User: The target is ArdA, an antirestriction protein from Enterococcus cecorum, possibly just one domain of it.

Target sequence: MQVAVYVEVKGHGGGWVNIPATEQTIIDKLALPAETEIDYCDYEILDYEAPFPVSTNMSLNELNNVVEKLSEEPIIFEHSGLIMDKFSWDIEDLLNLMENIKVFNAKDEETLGMALCDEGYYDVPEELNWFIDYEKMGKEWVLENDVLFANDKAFVCIER

Starting minibinder: MFDEEFRRAVRELVRTLPPEERRAIYDAAGAEVRELEGPERTRELYYLVLIESLRERRRLRAAR

Predicted structure:
């Protein structure tokens, strides 16, 4: 997953920076003096290309850390903005709770119900299989849990 | 006139455009101000982004 930000070091230089980026990469990309220390610069982020929102005042070091952690979970990374919006999480919440996210291949409540049974969240005796209403099972789960449906997947926070 | 509210409005305006257009606008504005330094550089960058964003929005509204 690619993350890029347009950085303006106020009065000195600006450009697109791919994240994560080392200090030297930032200096080179923005054509800053070789002795520049980015942490002491007054910079802002004017725009971004990322699956999650990036504020104008976010530090580049913090952004590097976010991208590095999200890279450990590519499917969550790709849907990070949608997950944050659905679960009302900020980025810190996402980083702390993403290990609790279970991803199902389920586009709707019926397929979620089927997946829940397949994964053992519902242990239905074989003789009752004929009577299963998977859509109703999925709907009941959505009522009790936050669920995001996106790109044929269901994202569920387990043990919230 | 060149306060945080103006800067925020410009950033929000450019984000109404598709990613390709945003990339092109910032690249062009950055090139135009490359030789400028100090407060004038950043101010000119924002004004170029504003002008090009308005021009591009008009172009897209005119397209069918």
């Amino acid at each position: 997953m690619q993350v890029a930000v347009y950085v303006e070091v106020k009065g000195h230089g600006g450009g697109w920076v791919n994240i994560p980026a080392t200090e030297q990469t930032i200096i080179d990309k923005l054509a800053l003096p070789a002795e520049t220390e980015i942490d002491y610069c007054d910079y802002e982020i004017l725009d971004y290309e990322a699956p999650f929102p990036v504020s104008t005042n976010m530090s580049l070091n913090e952004l590097n850390n976010v991208v590095e952690k999200l890279s450990e979970e590519p499917i969550i990374f790709e849907h990070s903005g949608l997950i944050m919006d659905k679960f009302s999480w900020d980025i810190e919440d996402l980083l702390n709770l993403m290990e609790n996210i279970k991803v199902f291949n389920a586009k709707d409540e019926e397929t979620l119900g089927m997946a829940l049974c397949d994964e053992g969240y519902y242990d239905v005796p074989e003789e009752l299989n004929w009577f299963i209403d998977y859509e109703k099972m999925g709907k009941e789960w959505v009522l009790e849990n936050d669920v995001l449906f996106a790109n044929d997947k269901a994202f569920v926070c387990i043990e919230r | 006139m060149f306060d945080e509210e103006f800067r925020r409005a410009v950033r929000e305006l450019v984000r109404t455009l598709p990613p390709e257009e945003r990339r092109a606008i910032y690249d062009a504005a950055g090139a135009e101000v490359r030789e400028l330094e100090g407060p004038e550089r950043t101010r000119e960058l924002y004004y170029l982004v504003l002008i090009e964003s308005l021009r591009e929005r008009r172009r897209l509204r005119a397209a069918r």

How does this design sit?

Advisor: Its three helices meet an acidic stretch of the target's strands. Binder Arg11, Arg23 and Arg41 form salt bridges with target Glu44, Glu49 and Glu8, respectively, while Arg15 and Arg22 share target Asp47. Binder Tyr26 lies against target Tyr6, Trp16, Leu46 and Asp47. Every structure and effect here is predicted, with no binding measurements behind it.

User: What happens if binder glycine 30 goes to asparagine?

Advisor: The variant ranks far worse. Gly30, in helix 2, just grazes target Tyr6, and with asparagine no reliable binding pose emerges. There may be little room for a side chain.

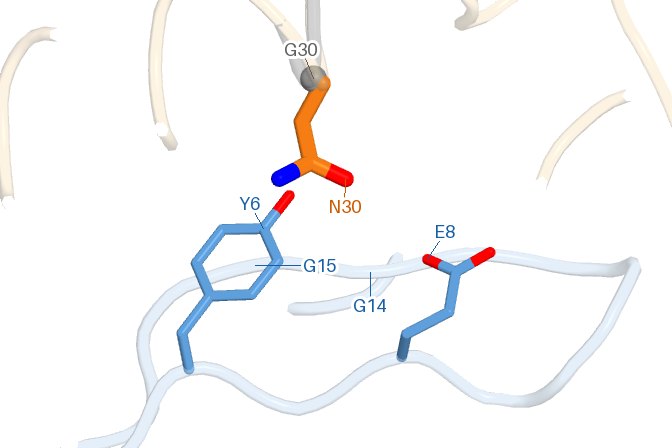
Glycine 30 to asparagine on the earlier pose near target Tyr6 and Glu8, with the old side chain gray, the new orange and target residues blue. These views use one predicted model apiece and draw its polar contacts as dashes; the text counts only contacts that most of the models share.

User: And arginine 7 to alanine?

Advisor: The calculation strongly disfavors it. Arg7, in helix 1, sits near the target's like-charged Lys10, yet removing that charge leaves the binder without a convincing placement. This contact doesn't explain the result.

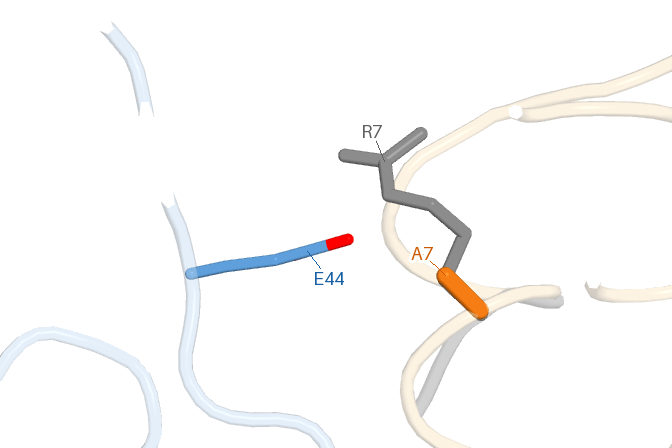
Arginine 7 to alanine on the earlier pose, with target Glu44.

User: What about arginine 11 to lysine?

Advisor: It is predicted to impair binding greatly. Arg11, in helix 1, pairs with target Glu44 and rests on Leu46 and Thr56. Lysine keeps the charge but yields no dependable pose, suggesting that arginine's reach and flat guanidinium group matter.

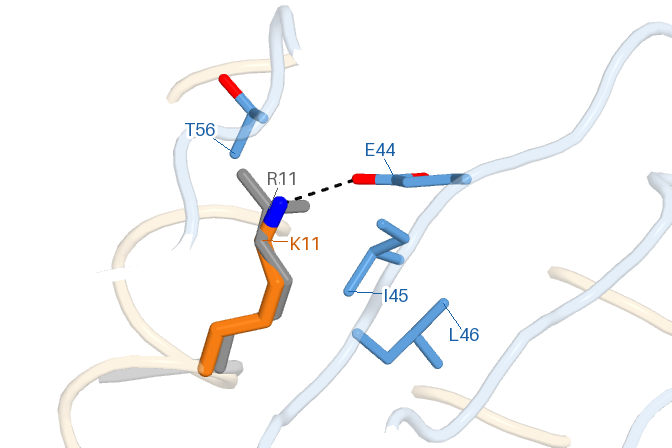
Arginine 11 to lysine, with target Glu44, Leu46 and Thr56.

User: How does tyrosine 46 to arginine fare?

Advisor: It ranks much worse. From helix 3, Tyr46 hydrogen-bonds to target Glu44 and packs against Glu44 and Leu46. Arginine could in principle pair with the acid, but the docking becomes uncertain, perhaps for want of the ring.

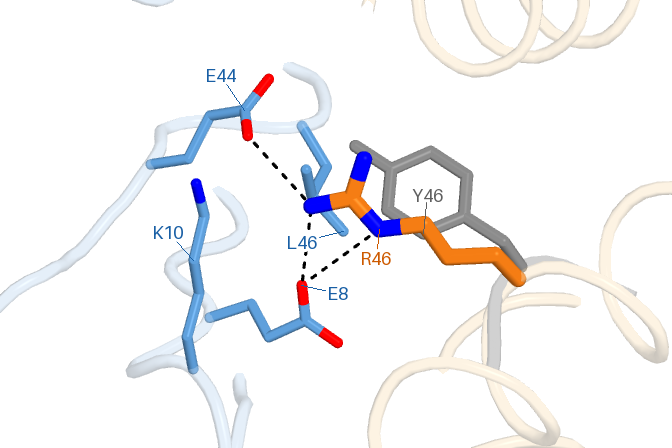
Tyrosine 46 to arginine, with target Glu44 and Leu46.

User: Suppose arginine 23 goes to leucine.

Advisor: That is heavily disfavored by the calculation. Arg23, in helix 2, lies on target Trp16 and bridges to Glu49. Leucine offers a greasy surface but no charge, which may be why no clear pose remains.

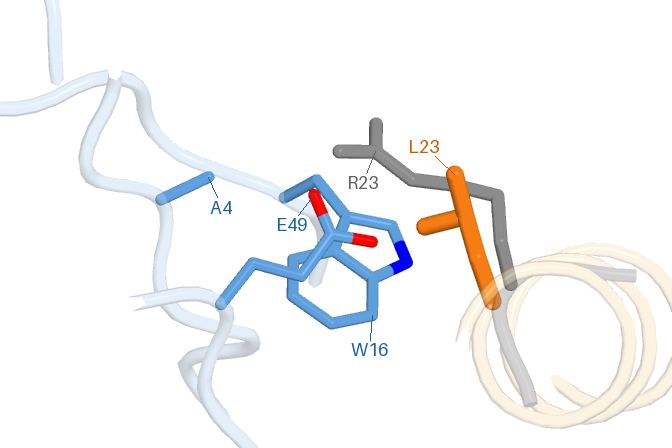
Arginine 23 to leucine on the earlier pose, with target Trp16 and Glu49.

User: And leucine 45 to phenylalanine?

Advisor: This variant also ranks far worse. Leu45, in helix 3, packs against target Glu8, whereas phenylalanine gives no trustworthy complex. The rigid ring may be too bulky there.

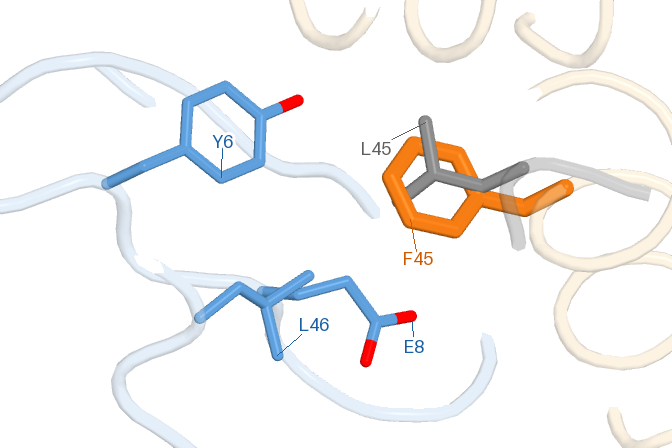
Leucine 45 to phenylalanine, with target Tyr6, Glu8 and Leu46.

User: What does serine 53 to glycine do?

Advisor: It is predicted to improve binding, and the variant becomes the working design. Neither residue at this helix 3 position keeps hold of the target, so contacts don't explain the gain. Glycine usually destabilizes helices, which makes it hard to generalize.

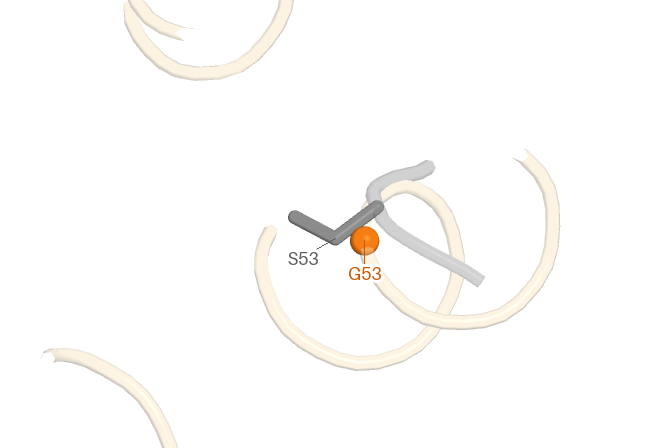
Serine 53 to glycine, with no target residue near enough to show.

User: What about arginine 7 to alanine together with tyrosine 46 to histidine?

Advisor: The pair ranks far below the working design. In that design, Arg7 is still near target Lys10 but also bridges to Glu44, while Tyr46 bonds to Glu44 and leans on Leu46. The variant has no reliable pose. Ala7 was already damaging alone, so histidine's share is unknown.

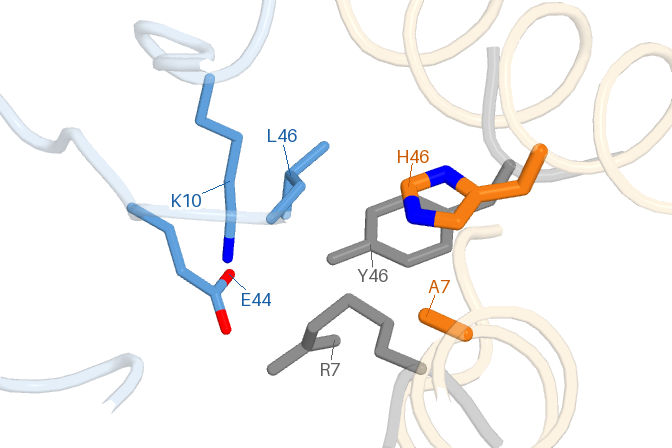
Arginine 7 to alanine and tyrosine 46 to histidine, with target Lys10, Glu44 and Leu46.

User: And arginine 11 to threonine?

Advisor: The calculation disfavors it sharply. Short, neutral threonine cannot be expected to replace the salt bridge to target Glu44 or the packing on Leu46 and Thr56, and the placement is unresolved. As with lysine, this points to a need for arginine itself.

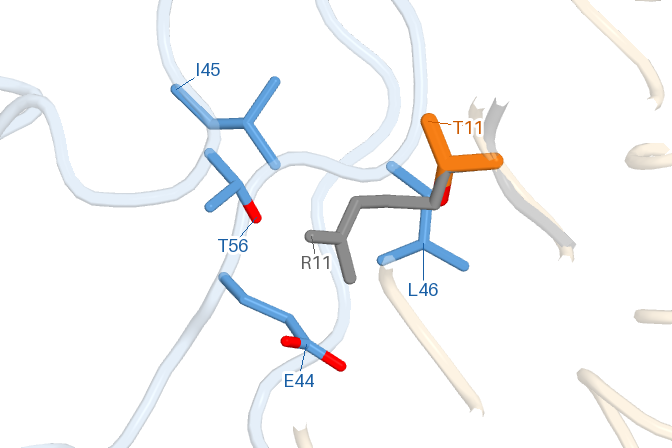
Arginine 11 to threonine on the earlier pose, with target Glu44, Leu46 and Thr56.

User: How about proline 19 to alanine with valine 49 to leucine?

Advisor: Together they are favored by the calculation, and both join the working design. Neither original residue has a lasting target contact. Now Ala19, in helix 2, brushes target Glu49, and Leu49, in helix 3, brushes target Leu46. Binder Tyr26 regains its starting contact with target Trp16, while Arg7 loses its bridge to Glu44. A subtly better fit is plausible, but neither substitution can be credited separately.

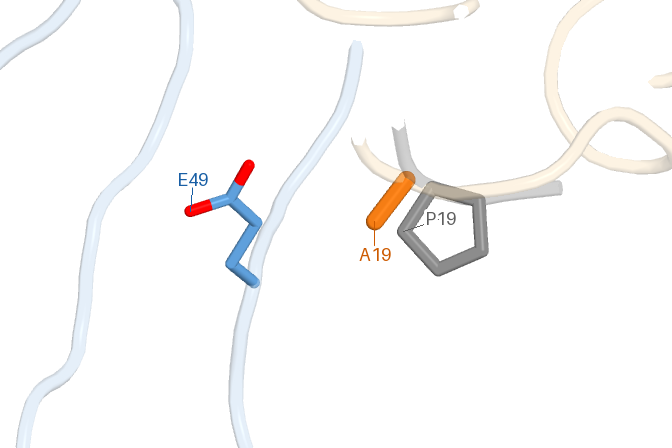
Proline 19 to alanine, with target Glu49.

User: What comes of glutamate 37 to arginine?

Advisor: It ranks better and is carried forward. Both residues at this loop position only skim target Gly11 and His12. With no new bond to explain the gain, swapping negative for positive may simply suit an acidic target.

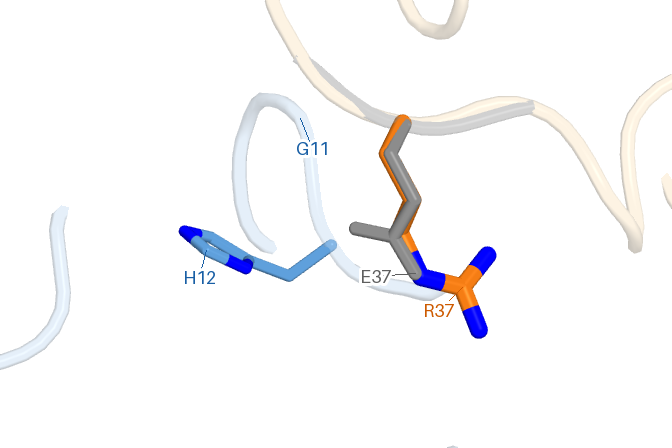
Glutamate 37 to arginine, with target Gly11 and His12.

User: What does arginine 7 to alanine do in this working design?

Advisor: It is predicted to impair binding severely. Arg7 now only grazes target Glu44, and alanine makes no persistent contact. Elsewhere, binder Thr42 loses its hydrogen bonds to target Glu8 and the Gly11 backbone, and Tyr46 loses its bond to Glu44. Arg7 may therefore support the interface indirectly.

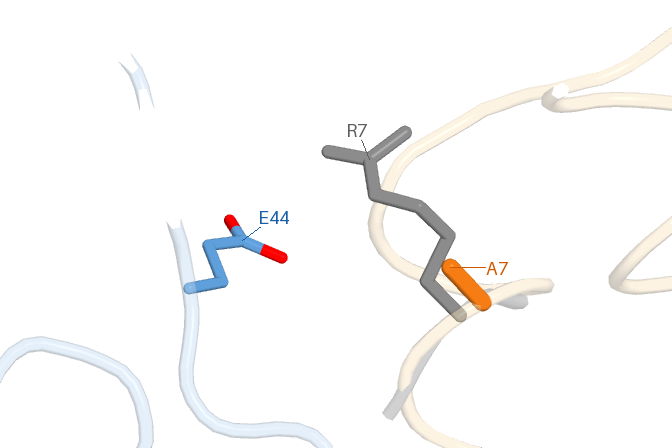
Arginine 7 to alanine, with target Glu44.

User: And proline 39 to glutamate?

Advisor: The variant ranks much worse. Neither residue, at the start of helix 3, holds the target. Yet binder Arg11 loses target Glu44 and Thr56, and Thr42 loses its bond to Glu8. Proline may set the local geometry, or the extra negative charge may be unwelcome.

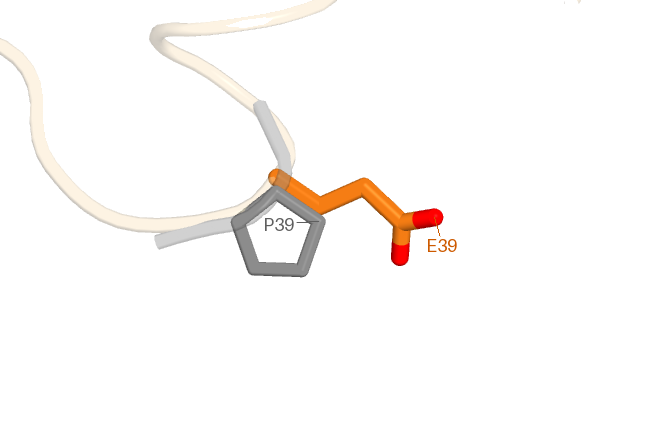
Proline 39 to glutamate, with no target residue in range.

User: How does glycine 30 to asparagine fare on this background?

Advisor: Again the calculation strongly disfavors it. Glycine's light touch on target Tyr6 gives way to an undetermined pose, consistent with a tight space.

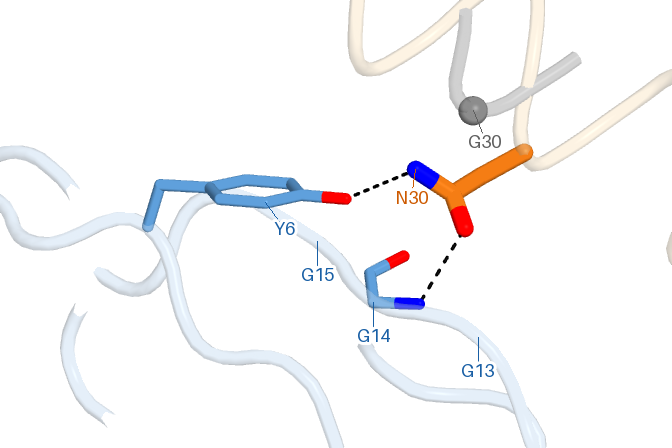
Glycine 30 to asparagine, with target Tyr6, Gly13, Gly14 and Gly15.

User: And arginine 8 to alanine combined with glycine 30 to asparagine?

Advisor: That ranks far worse too. Arg8, in helix 1, has no regular target partner, Gly30 sits by target Tyr6, and the variant cannot be placed reliably. Asn30 alone does as much, so little can be said about Ala8.

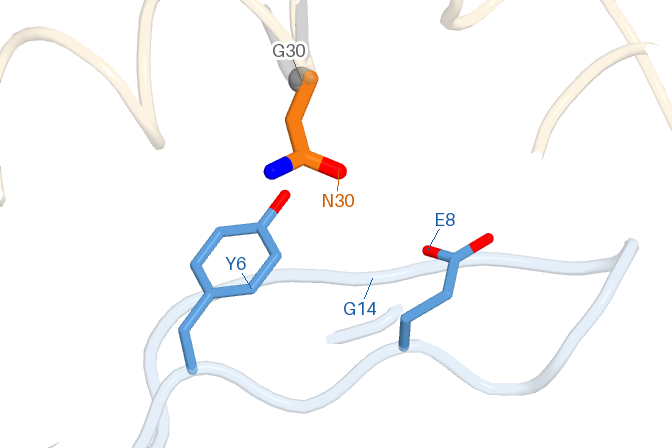
Glycine 30 to asparagine on the earlier pose, with target Tyr6, Glu8 and Gly14.

User: What about aspartate 27 to glutamine?

Advisor: It is predicted to impair binding greatly. Both side chains on helix 2 make only glancing contact with target Trp16. Farther away, binder Arg11 leaves target Thr56, and Thr42 loses its bonds to Glu8 and Gly11. The local contacts don't reveal why, but removing an acid evidently doesn't always help.

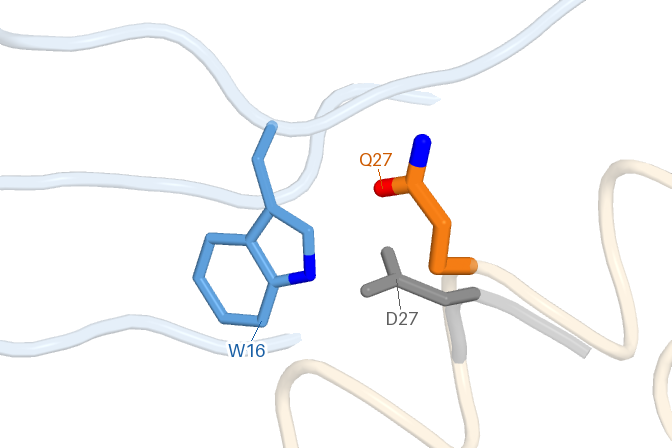
Aspartate 27 to glutamine, with target Trp16.

User: Suppose arginine 15 goes to glutamate.

Advisor: The calculation disfavors that heavily. Arg15, in helix 1, bridges to target Asp47, packs on Tyr48 and hydrogen-bonds to its backbone and side chain. Glutamate leaves no credible pose, probably because it sets one acid against another.

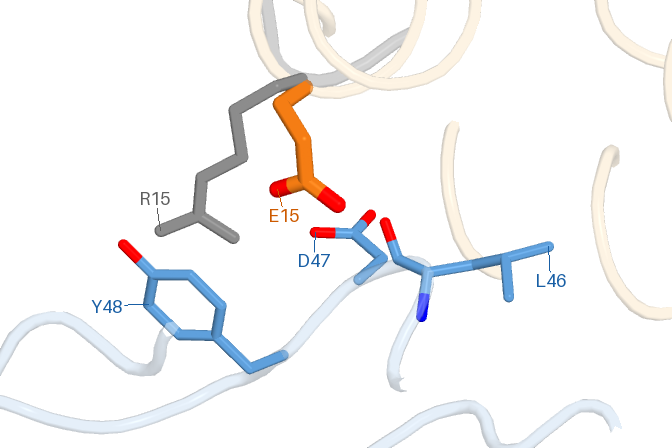
Arginine 15 to glutamate on the earlier pose, with target Asp47 and Tyr48.

User: And arginine 41 to phenylalanine?

Advisor: It ranks far worse. Arg41, in helix 3, pairs with target Glu8 and lies along Gly11, His12 and Gly13, while phenylalanine keeps only Gly11. Binder Arg43 takes over Glu8 and bonds to the target's Asp42 backbone, but Arg11 loses its salt bridge, Arg15 a bond to Tyr48, and Tyr26 its Trp16 contact. The replacement bridge apparently cannot compensate.

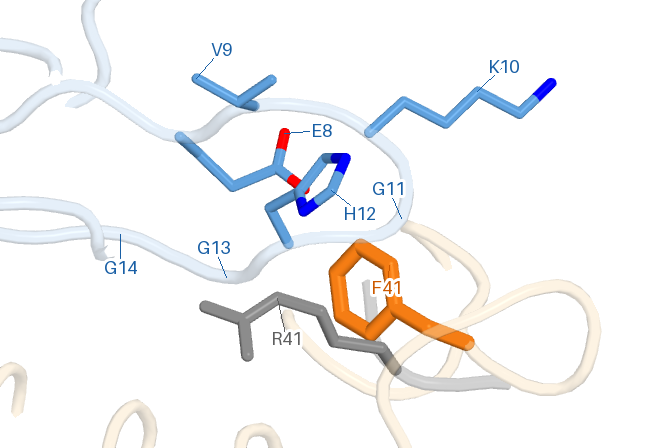
Arginine 41 to phenylalanine, with target Glu8, Gly11, His12 and Gly13.

User: What about tyrosine 26 to phenylalanine with threonine 42 to arginine?

Advisor: The combination is predicted to impair binding badly. In helix 2, Phe26 keeps target Tyr6, Leu46 and Asp47, but loses Trp16 and, lacking a hydroxyl, the bond to the Leu46 backbone. In helix 3, Arg42 makes neither of threonine's bonds to target Glu8 and Gly11. Binder Arg43 displaces Arg41 at Glu8, and Arg41 leaves Gly13 and takes over Gly38's backbone bond to Gly11. Either substitution could be responsible.

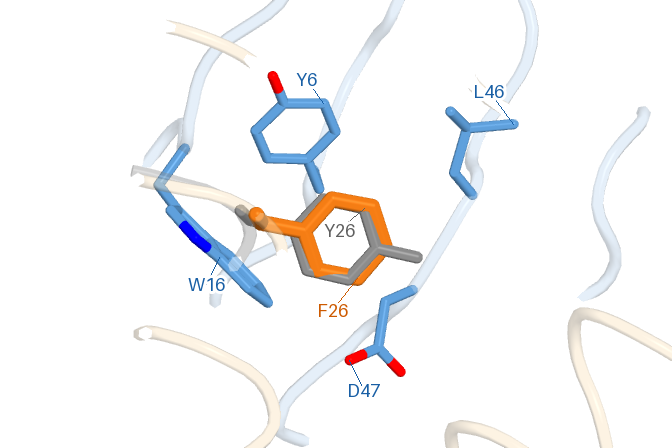
Tyrosine 26 to phenylalanine, with target Tyr6, Trp16, Leu46 and Asp47.

User: Which design comes out best overall?

Advisor: The one carrying serine 53 to glycine, proline 19 to alanine, valine 49 to leucine and glutamate 37 to arginine. It ranks far better than the start, with a confidently predicted interface.

Final sequence: MFDEEFRRAVRELVRTLPAEERRAIYDAAGAEVRELRGPERTRELYYLLLIEGLRERRRLRAAR

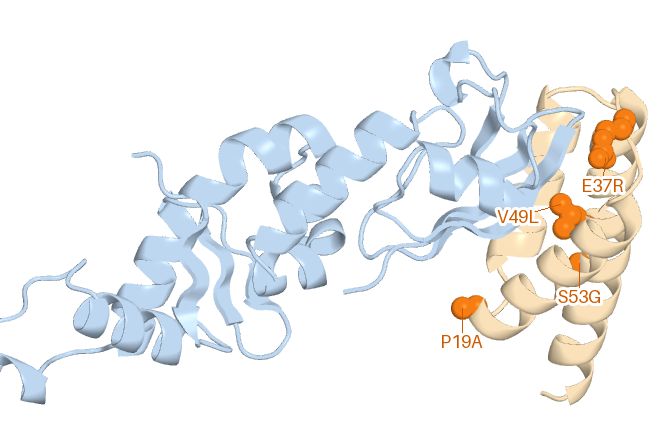
The final complex, with the target pale blue, the binder pale orange and the changed side chains as orange spheres.

User: So what does this target want from a binder?

Advisor: The predictions favor arginines that both pair with an acid and pack nearby: binder Arg11 at target Glu44, Arg15 at Asp47, Arg23 at Glu49 and Arg41 at Glu8. They favor keeping Arg7 too, despite its sparse contacts. Binder Tyr26 and Tyr46 supply rings and hydrogen bonds around target Leu46, while Gly38 and Thr42 hold the target's Gly11 backbone, though Tyr26 and Thr42 change only together and Gly38 is untested.

The calculation disfavors added bulk at binder positions 30 and 45, glutamate at 15 or 39, glutamine at 27, and even lysine at 11. Its gains all come from positions at or beyond the interface's edge, with the central contacts left largely intact.